# Nanobody mutations against a bacterial excisionase

Target, bacterial excisionase: MTITYVKLGWVKAKIIEQHKGFTDDALNRMRQTGKIVEGVHWKKVRGVVVYNYEKLDEYFDNDGIAA

Starting nanobody (VHH), numbered sequentially: QVQLQESGGGLVQAGGSLRLSCAASGSISNINIMGWYRQAPGKEREFVAAIERNLSTHYADSVKGRFTISRDNAKNTVYLQMNSLKPEDTAVYYCAVWDLGLGGRAYWGQGTQVTVSS

The predicted pose of the binder on its target:
């Protein structure tokens, strides 16, 4: 059996909100307090903040960090 | 209570190389991500490179192919090998580390100057 996963990659806050329920304000607070890491979980592209969907999943699950 | 000490900065001619080091000490339980950021005069601090405990690496587009990040988990030390340096790489380079557990915390070094002359 072969399982293929589709990665969403770098997305705007709206996609995170639609899939995870975190608002733009919540994500902004996480960036400002250092909860999520620039270059890993988020970055700016031409002044627009984007998030790595898969790295945020890893962060919220917390199990990948414990290993 | 984590302290970071950067070293390896200096003056180098364009095309040259430098290797930055950053050692973390103090009450260190779990450093998930270590990274390098830089700030040139009059500009915002920008991401350069990061490396996770599992050695997965991340680079800014402007340094891909020229810079290599690595870490020694036993020494809690992160390195940045900077090759093919350009004048636009001139900046203060900051080491940063993250404990991403519950109540996550970031720690920042004081910075080391890198100056690339033409």
């Amino acid at each position: 059996m072969t399982i293929t996963y589709v990665k969403l990659g770098w997305v705007k806050a709206k996609i995170i909100e639609q899939h995870k329920g975190f608002t733009d304000d919540a994500l902004n607070r996480m960036r400002q307090t250092g909860k999520i890491v620039e270059g890993v979980h988020w970055k700016k592209v031409r002044g627009v903040v984007v998030y790595n969907y898969e790295k945020l999943d890893e962060y919220f699950d917390n199990d990948g960090i414990a290993a | 209570q984590v302290q970071l000490q950067e070293s390896g900065g200096g003056l180098v001619q364009a095309g040259g190389s430098l290797r930055l080091s950053c050692a973390a000490s103090g009450s260190i339980s779990n450093i998930n991500i270590m990274g390098w950021y830089r700030q040139a005069p009059g500009k915002e601090r920008e991401f350069v490179a990061a490396i996770e405990r599992n050695l997965s690496t991340h680079y800014a587009d402007s340094v891909k192919g020229r810079f290599t990040i690595s870490r020694d988990n036993a020494k809690n030390t992160v390195y940045l090998q900077m090759n093919s340096l350009k004048p636009e790489d001139t900046a203060v380079y900051y080491c940063a580390v993250w404990d991403l557990g519950l109540g996550g915390r970031a720690y920042w070094g004081q910075g080391t100057q890198v100056t690339v002359s033409s």

Nothing was measured in the laboratory; all structures and outcomes are computational predictions.

## Step 1: N30S, R53W and H58N

In the starting binder, the first baseline, H58 of CDR2 rested against target V40, R53 grazed target A67, and N30 of CDR1 had no steady partner. Mutating all three was predicted to impair binding, and the baseline stood. S30 and W53 made no lasting contact, while N58 only brushed target G39 and V40. Losing the ring over V40 may have contributed.

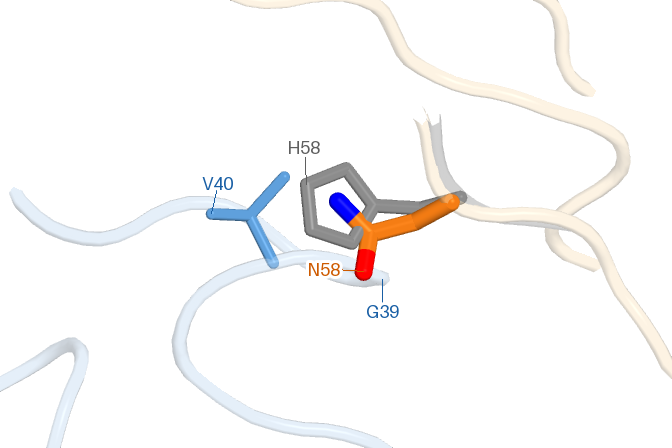
H58N near target G39 and V40, with the old side chain gray, the new one orange and target residues blue. These views use one predicted model apiece and draw its polar contacts as dashes; the text goes by what most predictions agree on, which may be fewer bonds.

## Step 2: I33L, W98F and G104D

Binder I33 (CDR1) lay against target V37 and V40, W98 (CDR3) also met V37, and G104 (CDR3) grazed target K35. The modelled interface deteriorated, so the mutations were dropped. No reliable pose emerged, leaving the reshaped hydrophobic side chains and the added charge inseparable as causes.

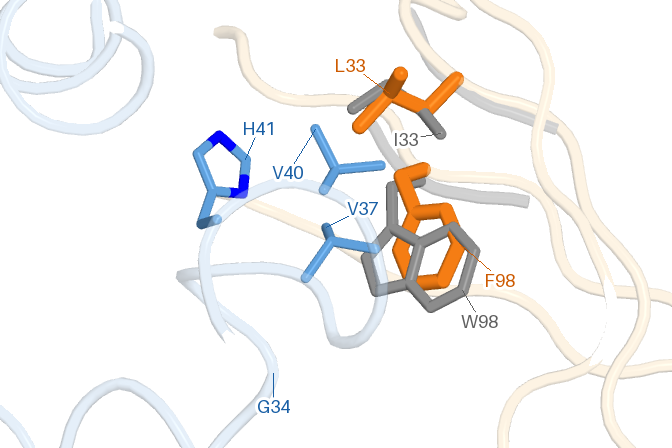
I33L and W98F with target G34, V37, V40 and H41.

## Step 3: I31Y

Binder I31, in CDR1, had no steady target contact. The tyrosine variant was predicted to bind more weakly and was not kept. Y31 reached the target helix at Y59 and N62, but the pose shifted. Binder H58 gained packing and a backbone hydrogen bond at target G39, while framework Y37 lost its hydrogen bond to the target E38 backbone. That rearrangement may have cost more than the new contacts supplied.

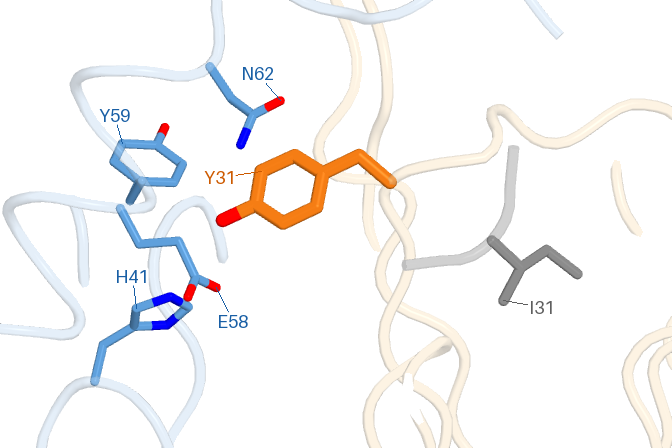
I31Y with target H41, E58, Y59 and N62, the old binder laid onto the new pose.

## Step 4: N30H, E52M and L100S

Binder E52 (CDR2) formed a salt bridge with target K55, although it also lay near the like-charged target E58. L100 (CDR3) lightly touched target K35, V37, H41, Y59 and I65, and N30 was unengaged. These mutations were predicted to impair binding severely and were discarded. The complex could not be modelled with confidence. Methionine cannot form the salt bridge, a plausible cause, though serine also removed hydrophobic bulk.

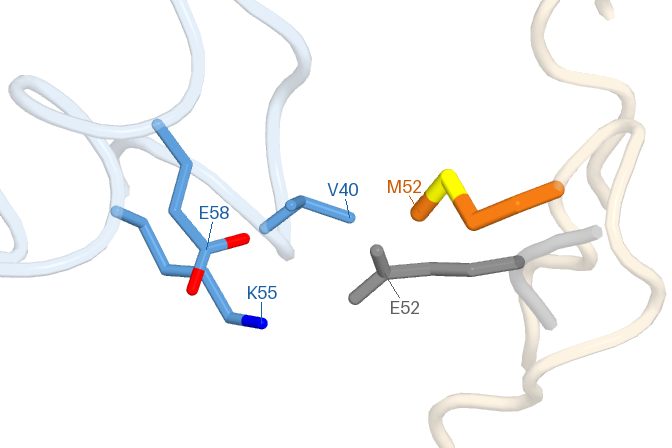
E52M with target V40, K55 and E58.

## Step 5: I31Y, W98F and L102Y

Of these binder residues, only W98 had a steady partner, target V37; I31 and the CDR3 residue L102 had none. The combination was predicted to improve binding and became the baseline. Y31 lay against target Y59 and N62, F98 kept the V37 contact, and Y102 found no regular partner. Since I31Y alone had been unfavorable, its effect apparently depended on one or both CDR3 mutations. Perhaps the smaller ring at 98 let both aromatics settle together.

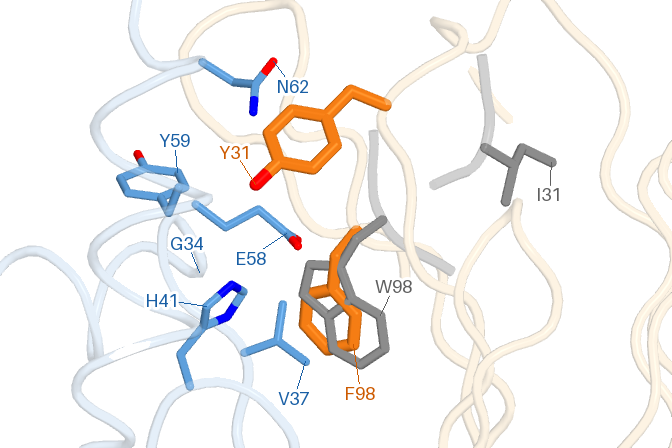
W98F and I31Y with target G34, V37, H41, E58, Y59 and N62.

## Step 6: F98L

Binder F98 sat against target V37. With leucine there, the modelled interface deteriorated sharply, and phenylalanine was retained. The variant had no dependable pose. Because tryptophan and phenylalanine had both supported the contact, this position probably needed a broad, flat ring as well as hydrophobicity.

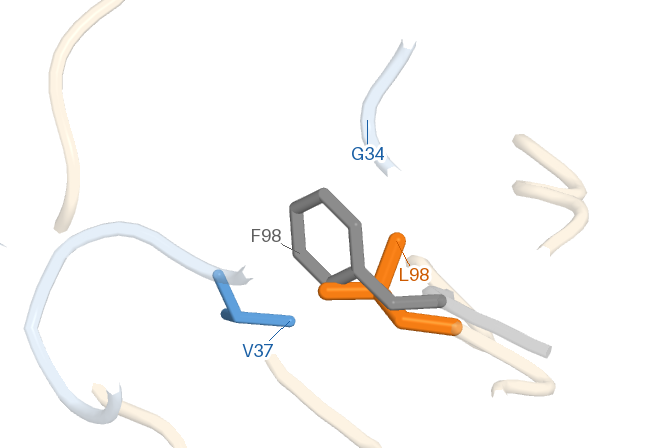
F98L beside target G34 and V37.

## Step 7: S29G, E52I and G101N

Binder E52 paired with target K55, G101 (CDR3) skimmed target A66, and S29 (CDR1) had no steady contact. The triple mutant was predicted to bind far more weakly and was set aside. Its placement on the target was uncertain. As in step 4, a nonpolar side chain had replaced the acid, although altered loop flexibility could also have mattered.

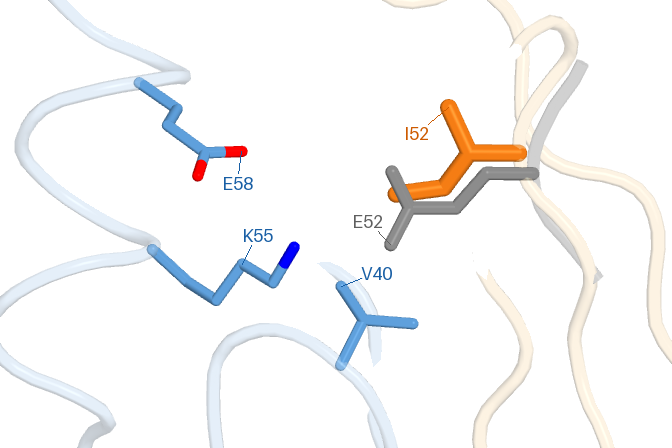
E52I with target V40, K55 and E58.

## Step 8: I33H

Binder I33 covered target V37 and V40. Histidine was predicted to impair binding greatly, so isoleucine stayed. H33 still touched both valines, and binder Y31 gained a hydrogen bond to the target Y59 backbone, but binder Y37 lost its packing against target E38. A polar imidazole was probably a poor match for two valines, which offer no side-chain hydrogen-bonding partners.

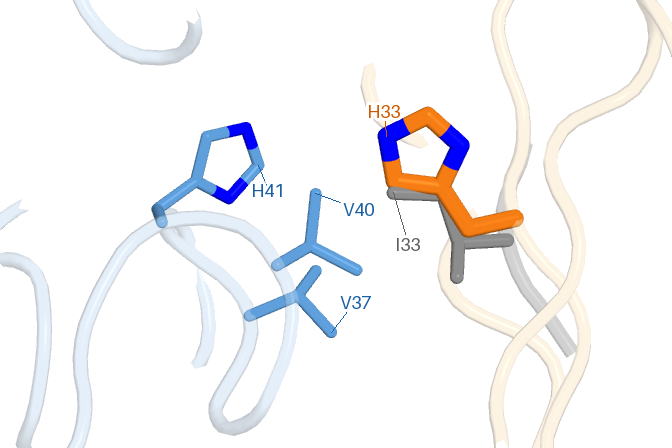
I33H against target V37, V40 and H41.

## Step 9: E52K

Binder E52 lay near both target K55 and target E58. Reversing its charge was predicted to weaken binding drastically, and the baseline was unchanged. No credible pose remained. Lysine might have complemented E58, but it would have repelled K55. Together with the methionine and isoleucine variants, this suggested that the salt bridge outweighed the nearby like charge.

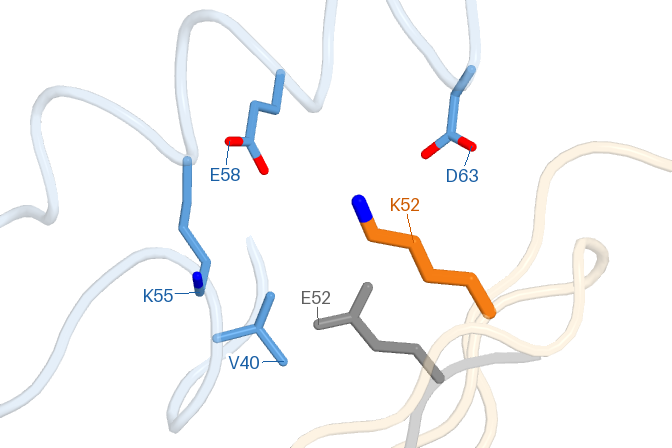
E52K with target V40, K55, E58 and D63.

## Step 10: G101S

Binder G101 made only glancing contact with target A66. The modelled interface improved with serine, which was carried forward. S101 had no steady target partner, so contacts did not explain the gain. Serine may have restrained CDR3, having less backbone freedom than glycine.

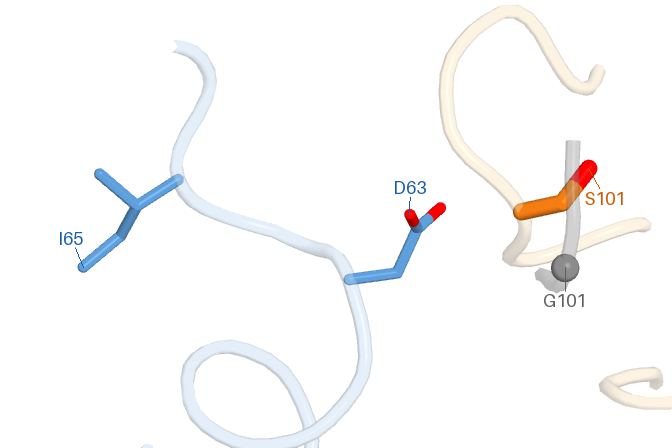
G101S near target D63 and I65.

## Step 11: Y31F, L100Y and G103P

In this baseline, binder Y31 met target Y59 and N62, L100 leaned on Y59, and G103 (CDR3) brushed target K35. Much weaker binding was predicted for the variant, which was rejected. Y100 spread across target V37, H41 and Y59, but F31 merely grazed N62, P103 lost touch with the target, and binder Y37 no longer packed against target E38. The missing hydroxyl, crowding by Y100 or a stiffer loop could each have been responsible.

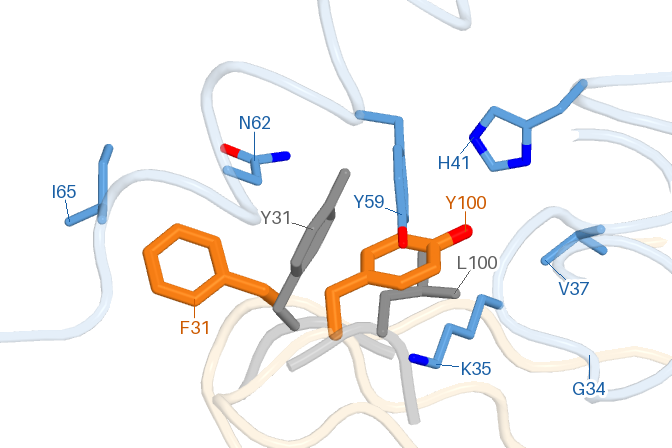
L100Y and Y31F with target K35, V37, H41, Y59 and N62 among the residues drawn.

## Step 12: Y31I

Binder Y31 rested on target Y59 and N62. Restoring the original isoleucine was predicted to impair binding, so tyrosine remained. I31 made no steady contact, presumably lacking the reach. Tyrosine was thus favored in this background, the opposite of its effect in the starting binder.

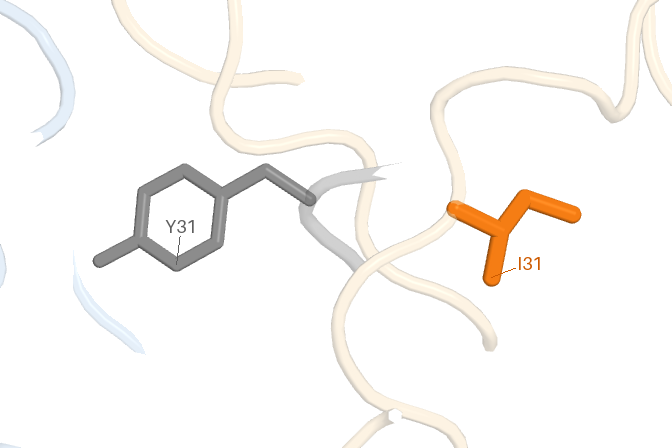
Y31I, with the old binder laid onto the new pose and no target residue close enough to be drawn.

## Step 13: S56E and A106P

Binder S56 (CDR2) had no lasting contact, and A106 (CDR3) just reached target T33 and G34. The double mutant was predicted to bind more tightly and became the baseline. E56 added a second salt bridge to target K55, while P106 nestled against T33 and G34. Either the extra charge pairing or the compact, rigid ring could explain the gain, as neither was introduced alone.

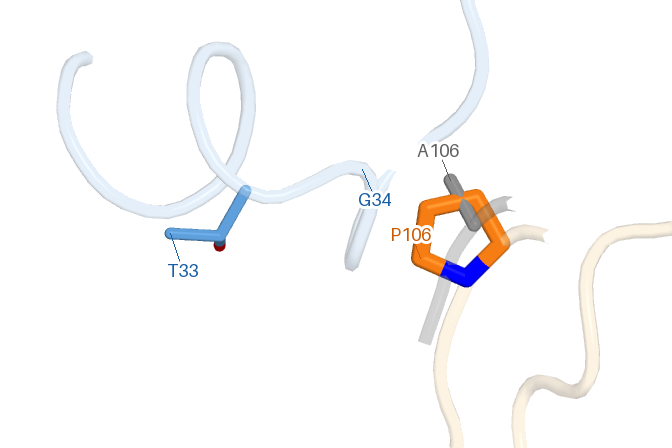
A106P beside target T33 and G34.

## Step 14: G104I

The backbone of binder G104 now hydrogen-bonded to target K35. With isoleucine, the modelled interface deteriorated, and glycine was kept. I104 lost that bond and only grazed target T33, from which binder P106 also withdrew. The branched side chain probably disfavored the loop shape that supported both contacts.

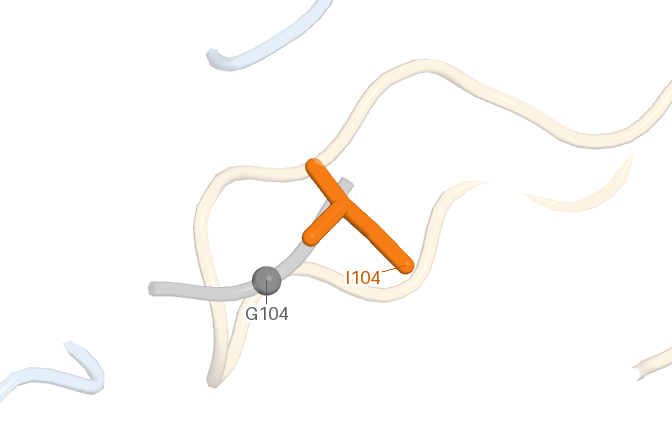
G104I, with no target residue close enough to be drawn.

## Step 15: E56D, F98L and G104Y

Binder E56 paired with target K55, F98 contacted target V37, and G104 bonded to target K35. Changing all three was predicted to impair binding heavily, and none was adopted. No trustworthy pose was obtained. F98L had done comparable damage alone, so little could be inferred about the shorter acid or the bulky tyrosine.

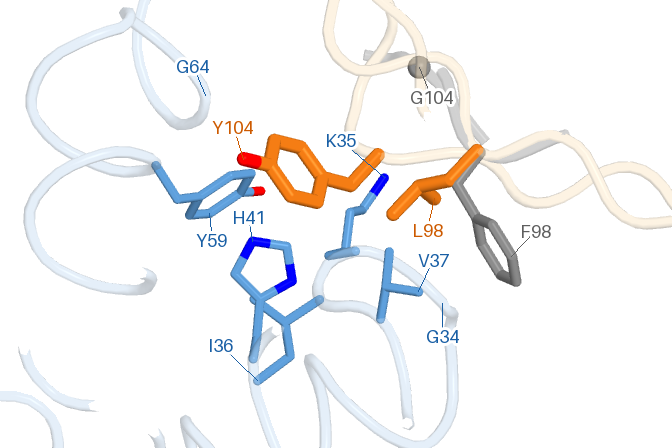
G104Y and F98L with target G34, K35, V37, H41 and Y59 among the residues drawn, the variant laid onto the earlier design's pose.

## Step 16: P106R

Binder P106 fitted against target T33 and G34. The arginine variant was predicted to bind more weakly and was not retained. R106 kept the G34 contact and hydrogen-bonded to the target Q32 backbone, while binder G103 gained a backbone hydrogen bond to target K35. These additions apparently did not make up for the lost T33 contact or proline's rigidity.

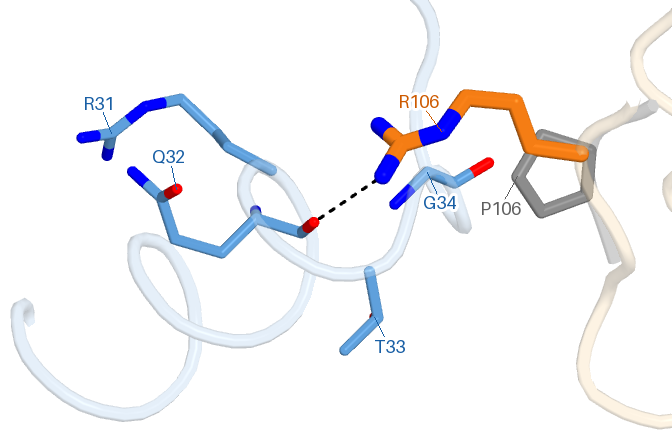
P106R with target R31, Q32, T33 and G34.

## Overall best design

The baseline from step 13 was the best design: QVQLQESGGGLVQAGGSLRLSCAASGSISNYNIMGWYRQAPGKEREFVAAIERNLETHYADSVKGRFTISRDNAKNTVYLQMNSLKPEDTAVYYCAVFDLSYGGRPYWGQGTQVTVSS

It carried I31Y, S56E, W98F, G101S, L102Y and A106P. It was predicted to bind far more tightly than the starting nanobody, with moderate confidence in the modelled interface.

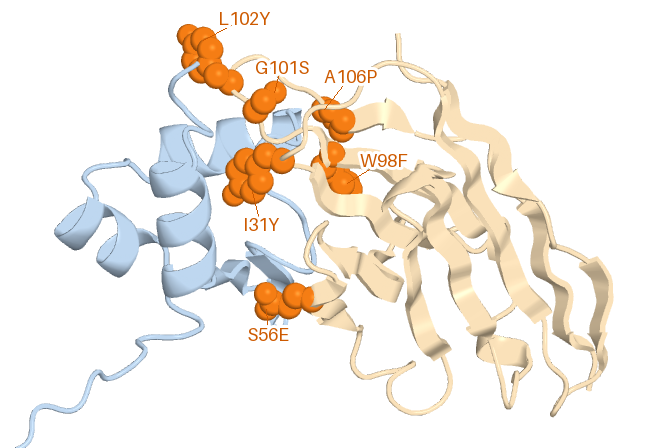
The whole final complex, with the target pale blue, the binder pale orange and side chains that differ from the start as orange spheres.

## What the predictions favored

The predictions favored nonpolar cover for the target loop bearing V37 and V40, supplied by isoleucine at binder position 33 and an aromatic ring at 98. Binder H58, F47 and Y37 also engaged this loop, though the latter two were never varied. Target K55 called for an acid at binder position 52 and accepted another at 56.

At target Y59 and N62, tyrosine was preferred at binder position 31, but only with the altered CDR3, and binder L100 shared the Y59 contact. Within CDR3, the models favored serine at 101, glycine at 104 for the backbone bond to target K35, and proline at 106 against target T33 and G34. Binder Y102 ultimately met target A67, but its contribution was not isolated.

The mutations to avoid, by these predictions, were loss or reversal of the charge at binder position 52, histidine at 33, leucine at 98, a bulky side chain at 104 and arginine at 106. New contacts did not ensure a better modelled interface, particularly when existing ones were lost.